The target was riboflavin synthase from Alphaproteobacteria.

Target sequence: MFTGIITNVGYLSSLEQRRGTRLVIETKKKMDCMAISDSISCSGVCLTVIENNKDSFTVDVSTETLSKTTIGSWVKGMRINLESSMTLTSRLGGHLVTGHVDGLAKILEIEREDNSYRLSVEAPEYLSAFVATNGSICLDGVSLTVNSINGRNFCLNLVNYTWNNTTFCDRSVGDNLNMEVDLLARYVTRLAETGTVLMSSLVSPTIKS

Starting minibinder sequence: GREELIRQIKEDMKELYALREQIEDILIAIDRYQRAGDEENGEAGMDELRDKAEQANRVRMRIIEKIKQLQ

Here is the predicted structure of the unmutated complex.
Amino acid sequence: MFTGIITNVGYLSSLEQRRGTRLVIETKKKMDCMAISDSISCSGVCLTVIENNKDSFTVDVSTETLSKTTIGSWVKGMRINLESSMTLTSRLGGHLVTGHVDGLAKILEIEREDNSYRLSVEAPEYLSAFVATNGSICLDGVSLTVNSINGRNFCLNLVNYTWNNTTFCDRSVGDNLNMEVDLLARYVTRLAETGTVLMSSLVSPTIKS
Amino acid sequence: GREELIRQIKEDMKELYALREQIEDILIAIDRYQRAGDEENGEAGMDELRDKAEQANRVRMRIIEKIKQLQ
Repeated sequence: MFTGIITNVGYLSSLEQRRGTRLVIETKKKMDCMAISDSISCSGVCLTVIENNKDSFTVDVSTETLSKTTIGSWVKGMRINLESSMTLTSRLGGHLVTGHVDGLAKILEIEREDNSYRLSVEAPEYLSAFVATNGSICLDGVSLTVNSINGRNFCLNLVNYTWNNTTFCDRSVGDNLNMEVDLLARYVTRLAETGTVLMSSLVSPTIKS
Repeated sequence: GREELIRQIKEDMKELYALREQIEDILIAIDRYQRAGDEENGEAGMDELRDKAEQANRVRMRIIEKIKQLQ
């Protein structure tokens, strides 16, 4: 399990295509939990370590994962958001970020503000019901708060720390992001569908304009 | 009953949003420490950030468990 708080930004040092794809990822600083069989979130994709070295690890990526994520477009030298799996949260039933990508979101707009960056993002139609104002969403392994929604488009505000210490500063309009909906949003949506509560009554008031 | 469980879910949601606000404040503070070259406070901020993210996750799971009980 993961928190969506990026602890390291690595680099794709090699990529070998076969039936799936084998990646070697170099880390900028040593990461905890890089042992063989450990799980690492790689820009939101949970991958299992099959080899490690002092400053790198190797993962195999299935064809299914390639088809559902941005990994098929990764090139040597690009940066990758990394988060080690949290063993304590797996015992506490933490399902904040699973590393199982639900689909690809697309960046529609990036606007610099004084101490932040405002992003407009388009969700796939089949995921739009799980995006809620003041809810959480995971994009490329980064947990972010949704500020507003219009149809399948949603806006986020990234504080400077998040922008500078993740791969978001490498992104451009039109880029795809690995998207994982908040597990809580799935349960809240299911509850609202049964007519028990309104989704708006479970979410804090929206950010005032 | 169901009404009490819904009330508890609403209270837990308020706690979750308060934790998210704290996380954002911690990120802003870490950015300032890093710009100032203050490695000790930057690393302490990262530890606090991790602790708050874990707290938020526990509250999320508590909410989900209560939602499951409504079914």

All structures were predicted, and every statement about binding was inferred from them rather than measured.

The first design changed binder residue M13, in helix 1, to glutamate (M13E), and its predicted effect was neutral. The methionine had rested against target L184, whereas the glutamate lay against target L202. Binder I6 and K10 also lost their respective contacts with target V197 and S201. The site appeared to tolerate a charged side chain without profiting from it, and the starting design remained the incumbent.

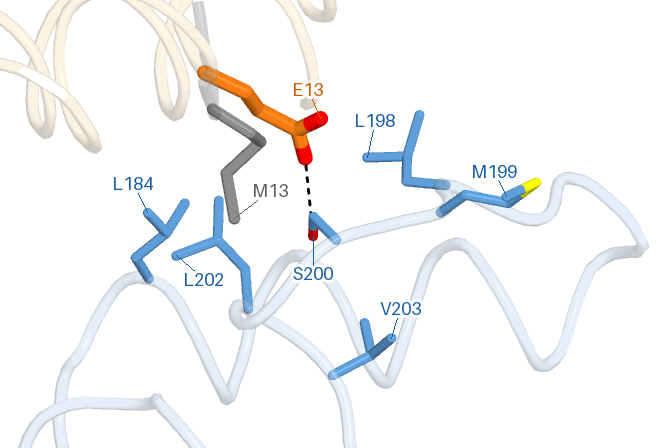
M13E beside target L184, L202 and V203, with the old side chain in gray, the new one in orange and target residues in blue. Dashes in these pictures mark polar contacts in a single prediction; the text follows the consensus of the predictions, so the two can differ.

M13W, at the same position, gave a poorer predicted binder. The model could not place this design on the target with confidence, so no new contacts could be compared with the methionine's contact with target L184. The large, rigid indole may have been difficult to accommodate.

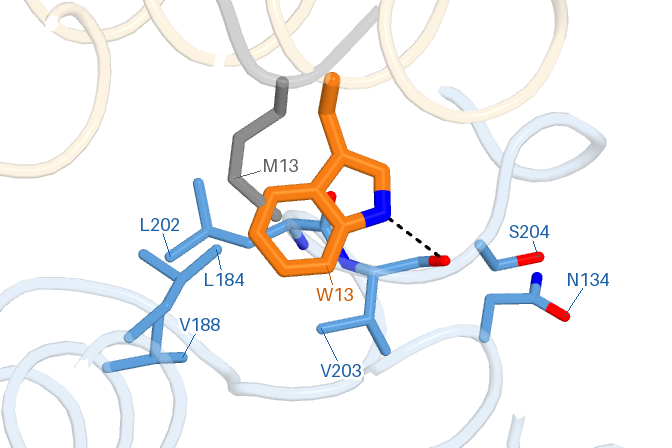
M13W with target N134, L184, V188, L202 and V203.

M13Y was predicted to improve binding. The tyrosine kept the contact with target L184 and also reached L202 and V203, suggesting that a single aromatic ring spanned these hydrophobic side chains better than methionine did. Elsewhere, binder R2 gained packing against target T196, and binder A53 against target I5. This design became the incumbent.

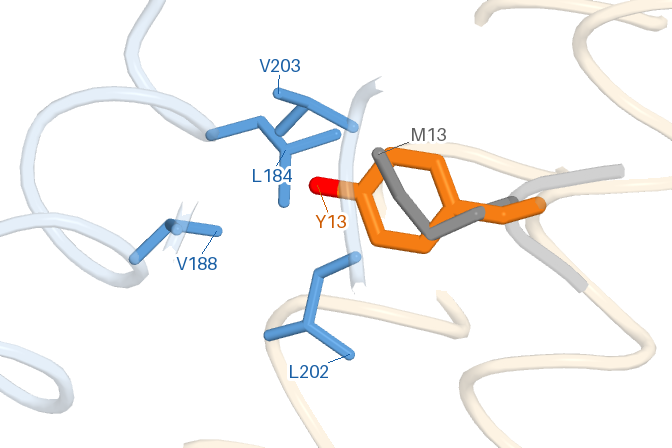
M13Y among target L184, V188, L202 and V203.

R2L, at the beginning of helix 1, was expected to reduce affinity. The arginine had both hydrogen-bonded to target T196 and lain against it, while the leucine only grazed it. A hydrophobic side chain may have been ill suited to this position, near the binder's terminus and facing a polar residue. Arginine was retained.

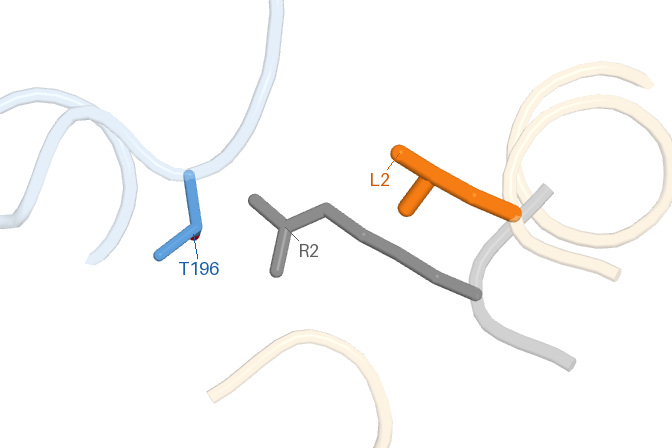
R2L next to target T196.

The next design combined I23M in helix 1 with E54G in helix 2, and its predicted affinity was higher. Binder I23 had made no persistent target contact, and M23 just brushed target I5. At position 54, a marginal contact with target T3 gave way to an equally faint one with L92. Nearby, binder N57 gained packing against target G94, and binder R58 formed a hydrogen bond to the backbone of target L92, although binder R2 and Q34 ceased to pack against target T196 and Y161, respectively. Removing the glutamate may have let helix 2 settle against the target, but neither change was tested alone. Both were carried forward.

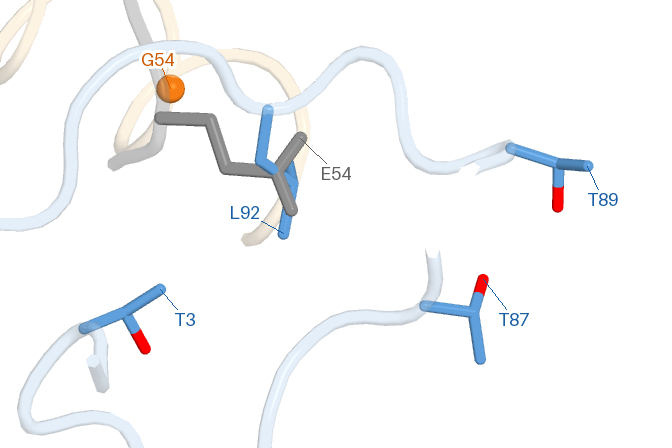
E54G with target T3, T87, T89 and L92.

The predicted effect of I30L, in helix 1, was positive. Both isomers lay against target Y161, so the difference may have come from how their branching fitted the aromatic ring. Binder Q34 regained its contact with Y161, and binder R50 came to rest against target T7. Hydrogen bonds were lost from binder R20 to target S136 and the G135 backbone, and from binder R58 to the target L92 backbone, which suggested that these were dispensable. The design became the new incumbent.

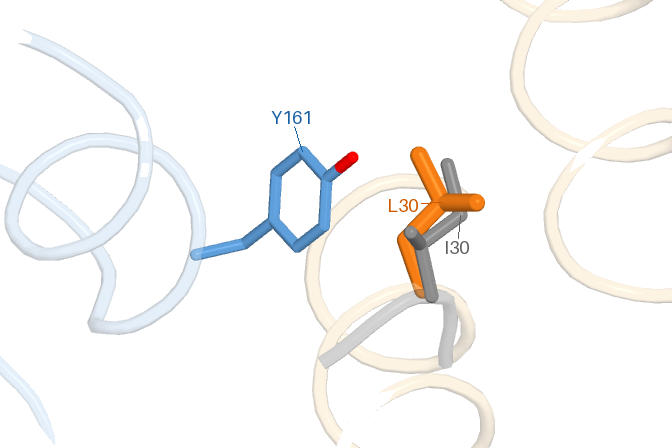
I30L beside target Y161.

R50I, in helix 2, left predicted affinity about the same. The arginine had contacted target T7, and the isoleucine met target I5 instead. One packing interaction apparently substituted for the other, and the change was not kept.

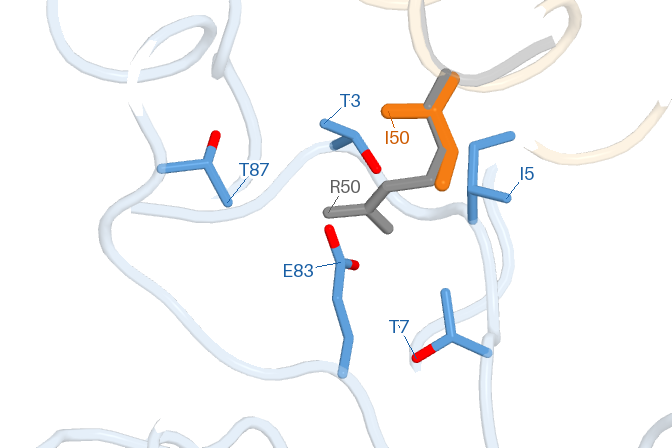
R50I with target T3, I5, T7, E83 and T87.

L27F, in helix 1, was predicted to impair binding. Like the leucine, the phenylalanine sat against target V159 and Y161, but binder D31 and Q34 both lost contact with Y161. The bulkier ring may have held that tyrosine away from the following turns of the helix. Leucine stayed in place.

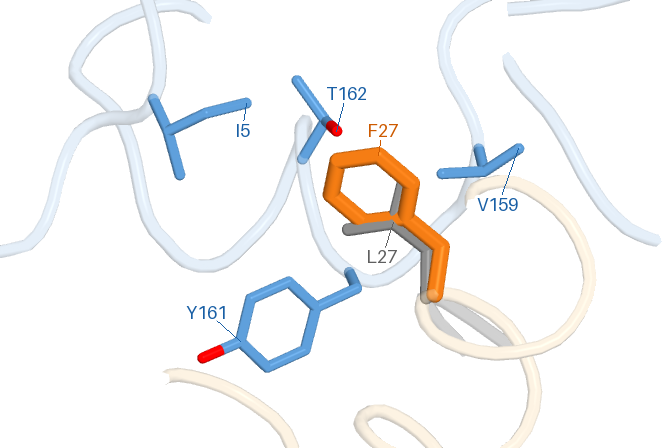
L27F among target I5, V159, Y161 and T162.

For K10R, in helix 1, no appreciable change in binding was predicted. The lysine had scarcely reached target S201, whereas the arginine formed a hydrogen bond to its backbone. Such a bond may add little where water can satisfy both partners, and the incumbent stood.

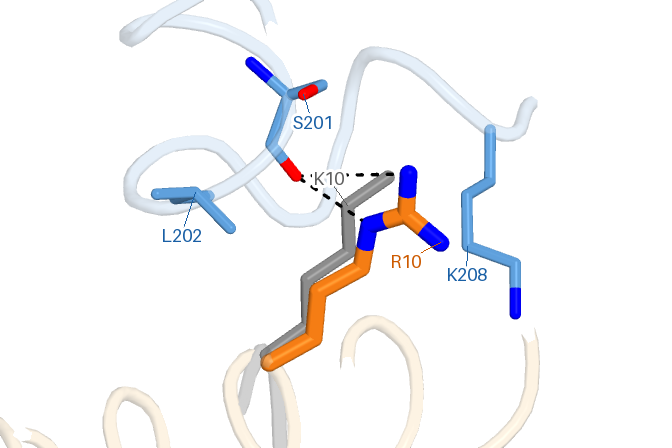
K10R near target S201, L202 and K208.

A design carrying both L27A in helix 1 and R60A in helix 2 was a far poorer predicted binder. In the incumbent, binder L27 had packed against target V159 and Y161, while binder R60 had lain against target L96 and L184 and formed a salt bridge with D182. With both shortened to alanine, no reliable binding arrangement emerged. Lost packing and lost charge pairing were plausible causes, but the two changes could not be separated, and both were discarded.

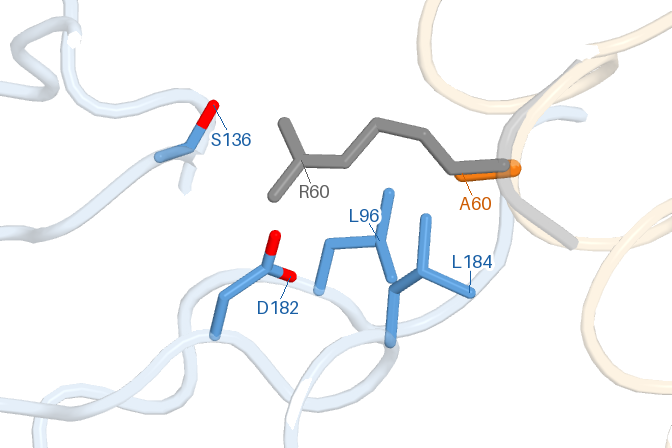
R60A with target L96, S136, D182 and L184, the variant superimposed on the incumbent's pose.

I67Y, near the end of helix 2, was expected to reduce affinity greatly. The isoleucine had nestled against Y187, V188 and L191 on a target helix. The variant adopted a different pose, in which the tyrosine met target A129 and F130. The original site probably suited a compact aliphatic side chain and could not accept a long ring with a polar tip. The incumbent was kept.

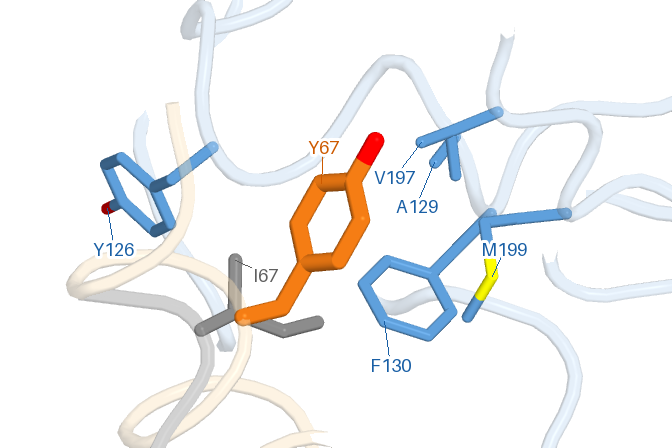
I67Y with target Y126, A129 and F130, the incumbent binder superimposed on the new pose.

R2Q had a neutral predicted effect and was not adopted. The glutamine made only glancing contact with target T196, giving up the arginine's hydrogen bond and packing. Because leucine had given up the same interactions and fared worse, polarity at this position seemed to matter more than the contact itself.

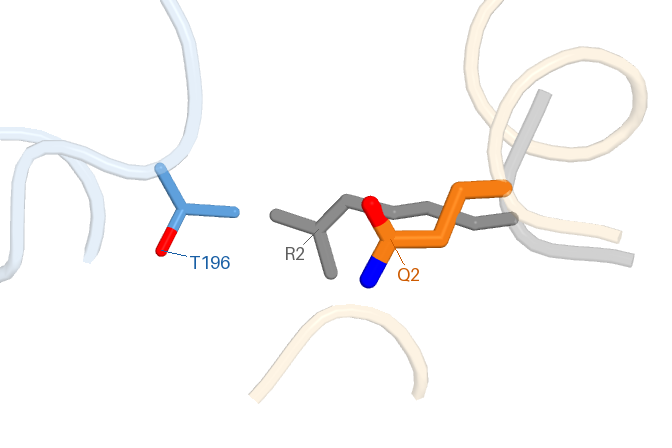
R2Q next to target T196.

With E21A, in helix 1, predicted affinity was essentially unchanged. Neither glutamate nor alanine made a lasting contact with the target, consistent with a position that contributed little to the interface. The incumbent kept its glutamate.

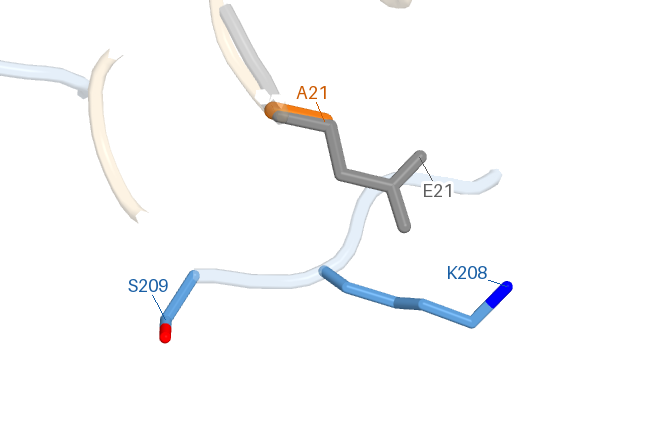
E21A with target K208 and S209.

Together, L27G and D31L in helix 1 had a strongly negative predicted effect. Binder L27 had contacted target V159 and Y161, and binder D31 had also touched Y161, but the variant's position on the target was too uncertain to assign contacts. Glycine removes side-chain packing and tends to destabilize helices, while the leucine replaced a charge with hydrophobic bulk. Either could have been responsible, and neither was carried forward.

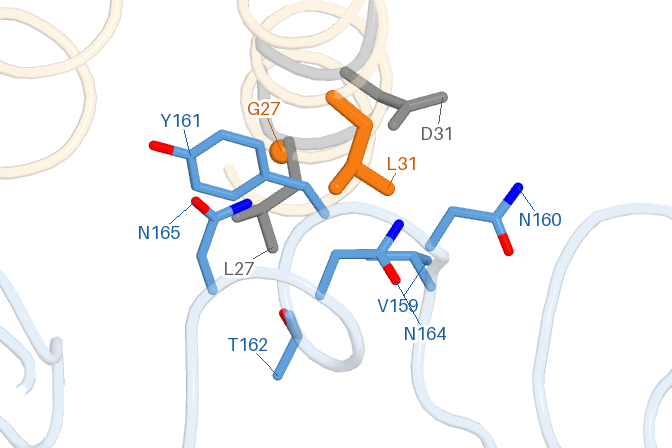
L27G and D31L with target V159, Y161 and N165, the variant superimposed on the incumbent's pose.

M46N, in helix 2, was predicted neither to improve nor to impair binding. The methionine's packing against target Y161 was replaced by a hydrogen bond from the asparagine to the same residue, and binder D31 lost its contact there. The gain and the losses may have roughly cancelled, and methionine was retained.

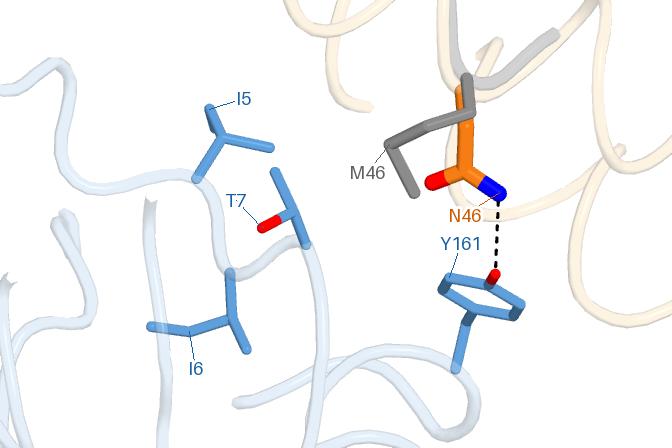
M46N among target I5, I6, T7 and Y161.

With D31L alone, predicted affinity was much lower. The aspartate had lain against target Y161, but the variant bound in another arrangement in the model, with the leucine against target L92. The added hydrophobic surface may have favored this alternative placement. D31L was thus sufficient for a large predicted loss, leaving the separate cost of L27G unknown. The change was rejected.

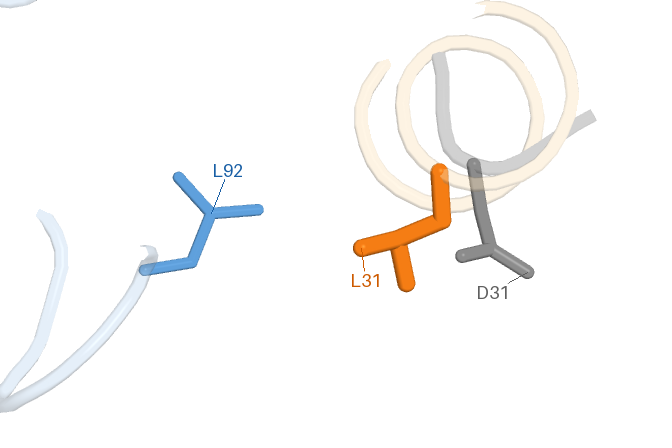
D31L beside target L92, the incumbent binder superimposed on the new pose.

The best design overall carried M13Y, I23M, I30L and E54G. It was a far better predicted binder than the starting design, and its interface was modelled with confidence.

Its sequence was: GREELIRQIKEDYKELYALREQMEDILIALDRYQRAGDEENGEAGMDELRDKAGQANRVRMRIIEKIKQLQ

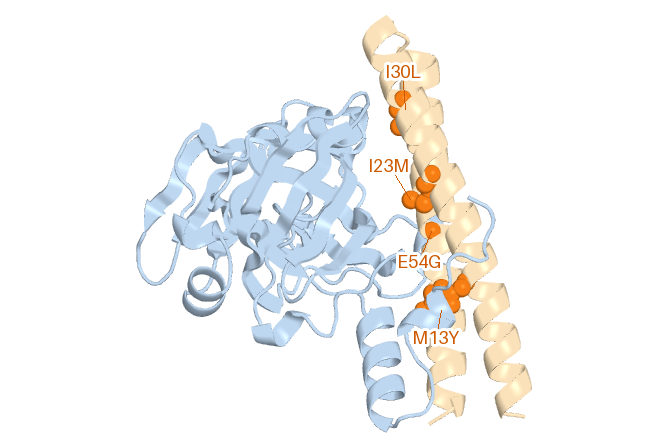
The whole complex, with the target in pale blue, the binder in pale orange and side chains that differ from the start as orange spheres.

Overall, the predictions favored a pair of helices presenting well-fitted side chains to the target's hydrophobic patches. At binder position 13, tyrosine served best against target L184, L202 and V203. Around target V159 and Y161, the preferred combination was leucine at binder positions 27 and 30 with aspartate at 31. On helix 2, the predictions favored compact, aliphatic I67 against target Y187, V188 and L191, flanked by binder I63, I64 and L70, which made hydrophobic contacts but were never varied. Binder R60 supplied a positive charge opposite target D182, although its removal was tested only together with L27A. Likewise, binder M23 and G54 were supported only as a pair.

A polar side chain was preferred at binder position 2, whereas the changes tried at 10, 21, 46 and 50 made little difference, even when they added a hydrogen bond. The predictions argued against oversized aromatics (tryptophan at 13, phenylalanine at 27 and tyrosine at 67), against trimming L27 and R60 together, and against leucine in place of the polar residues at 2 and, especially, 31.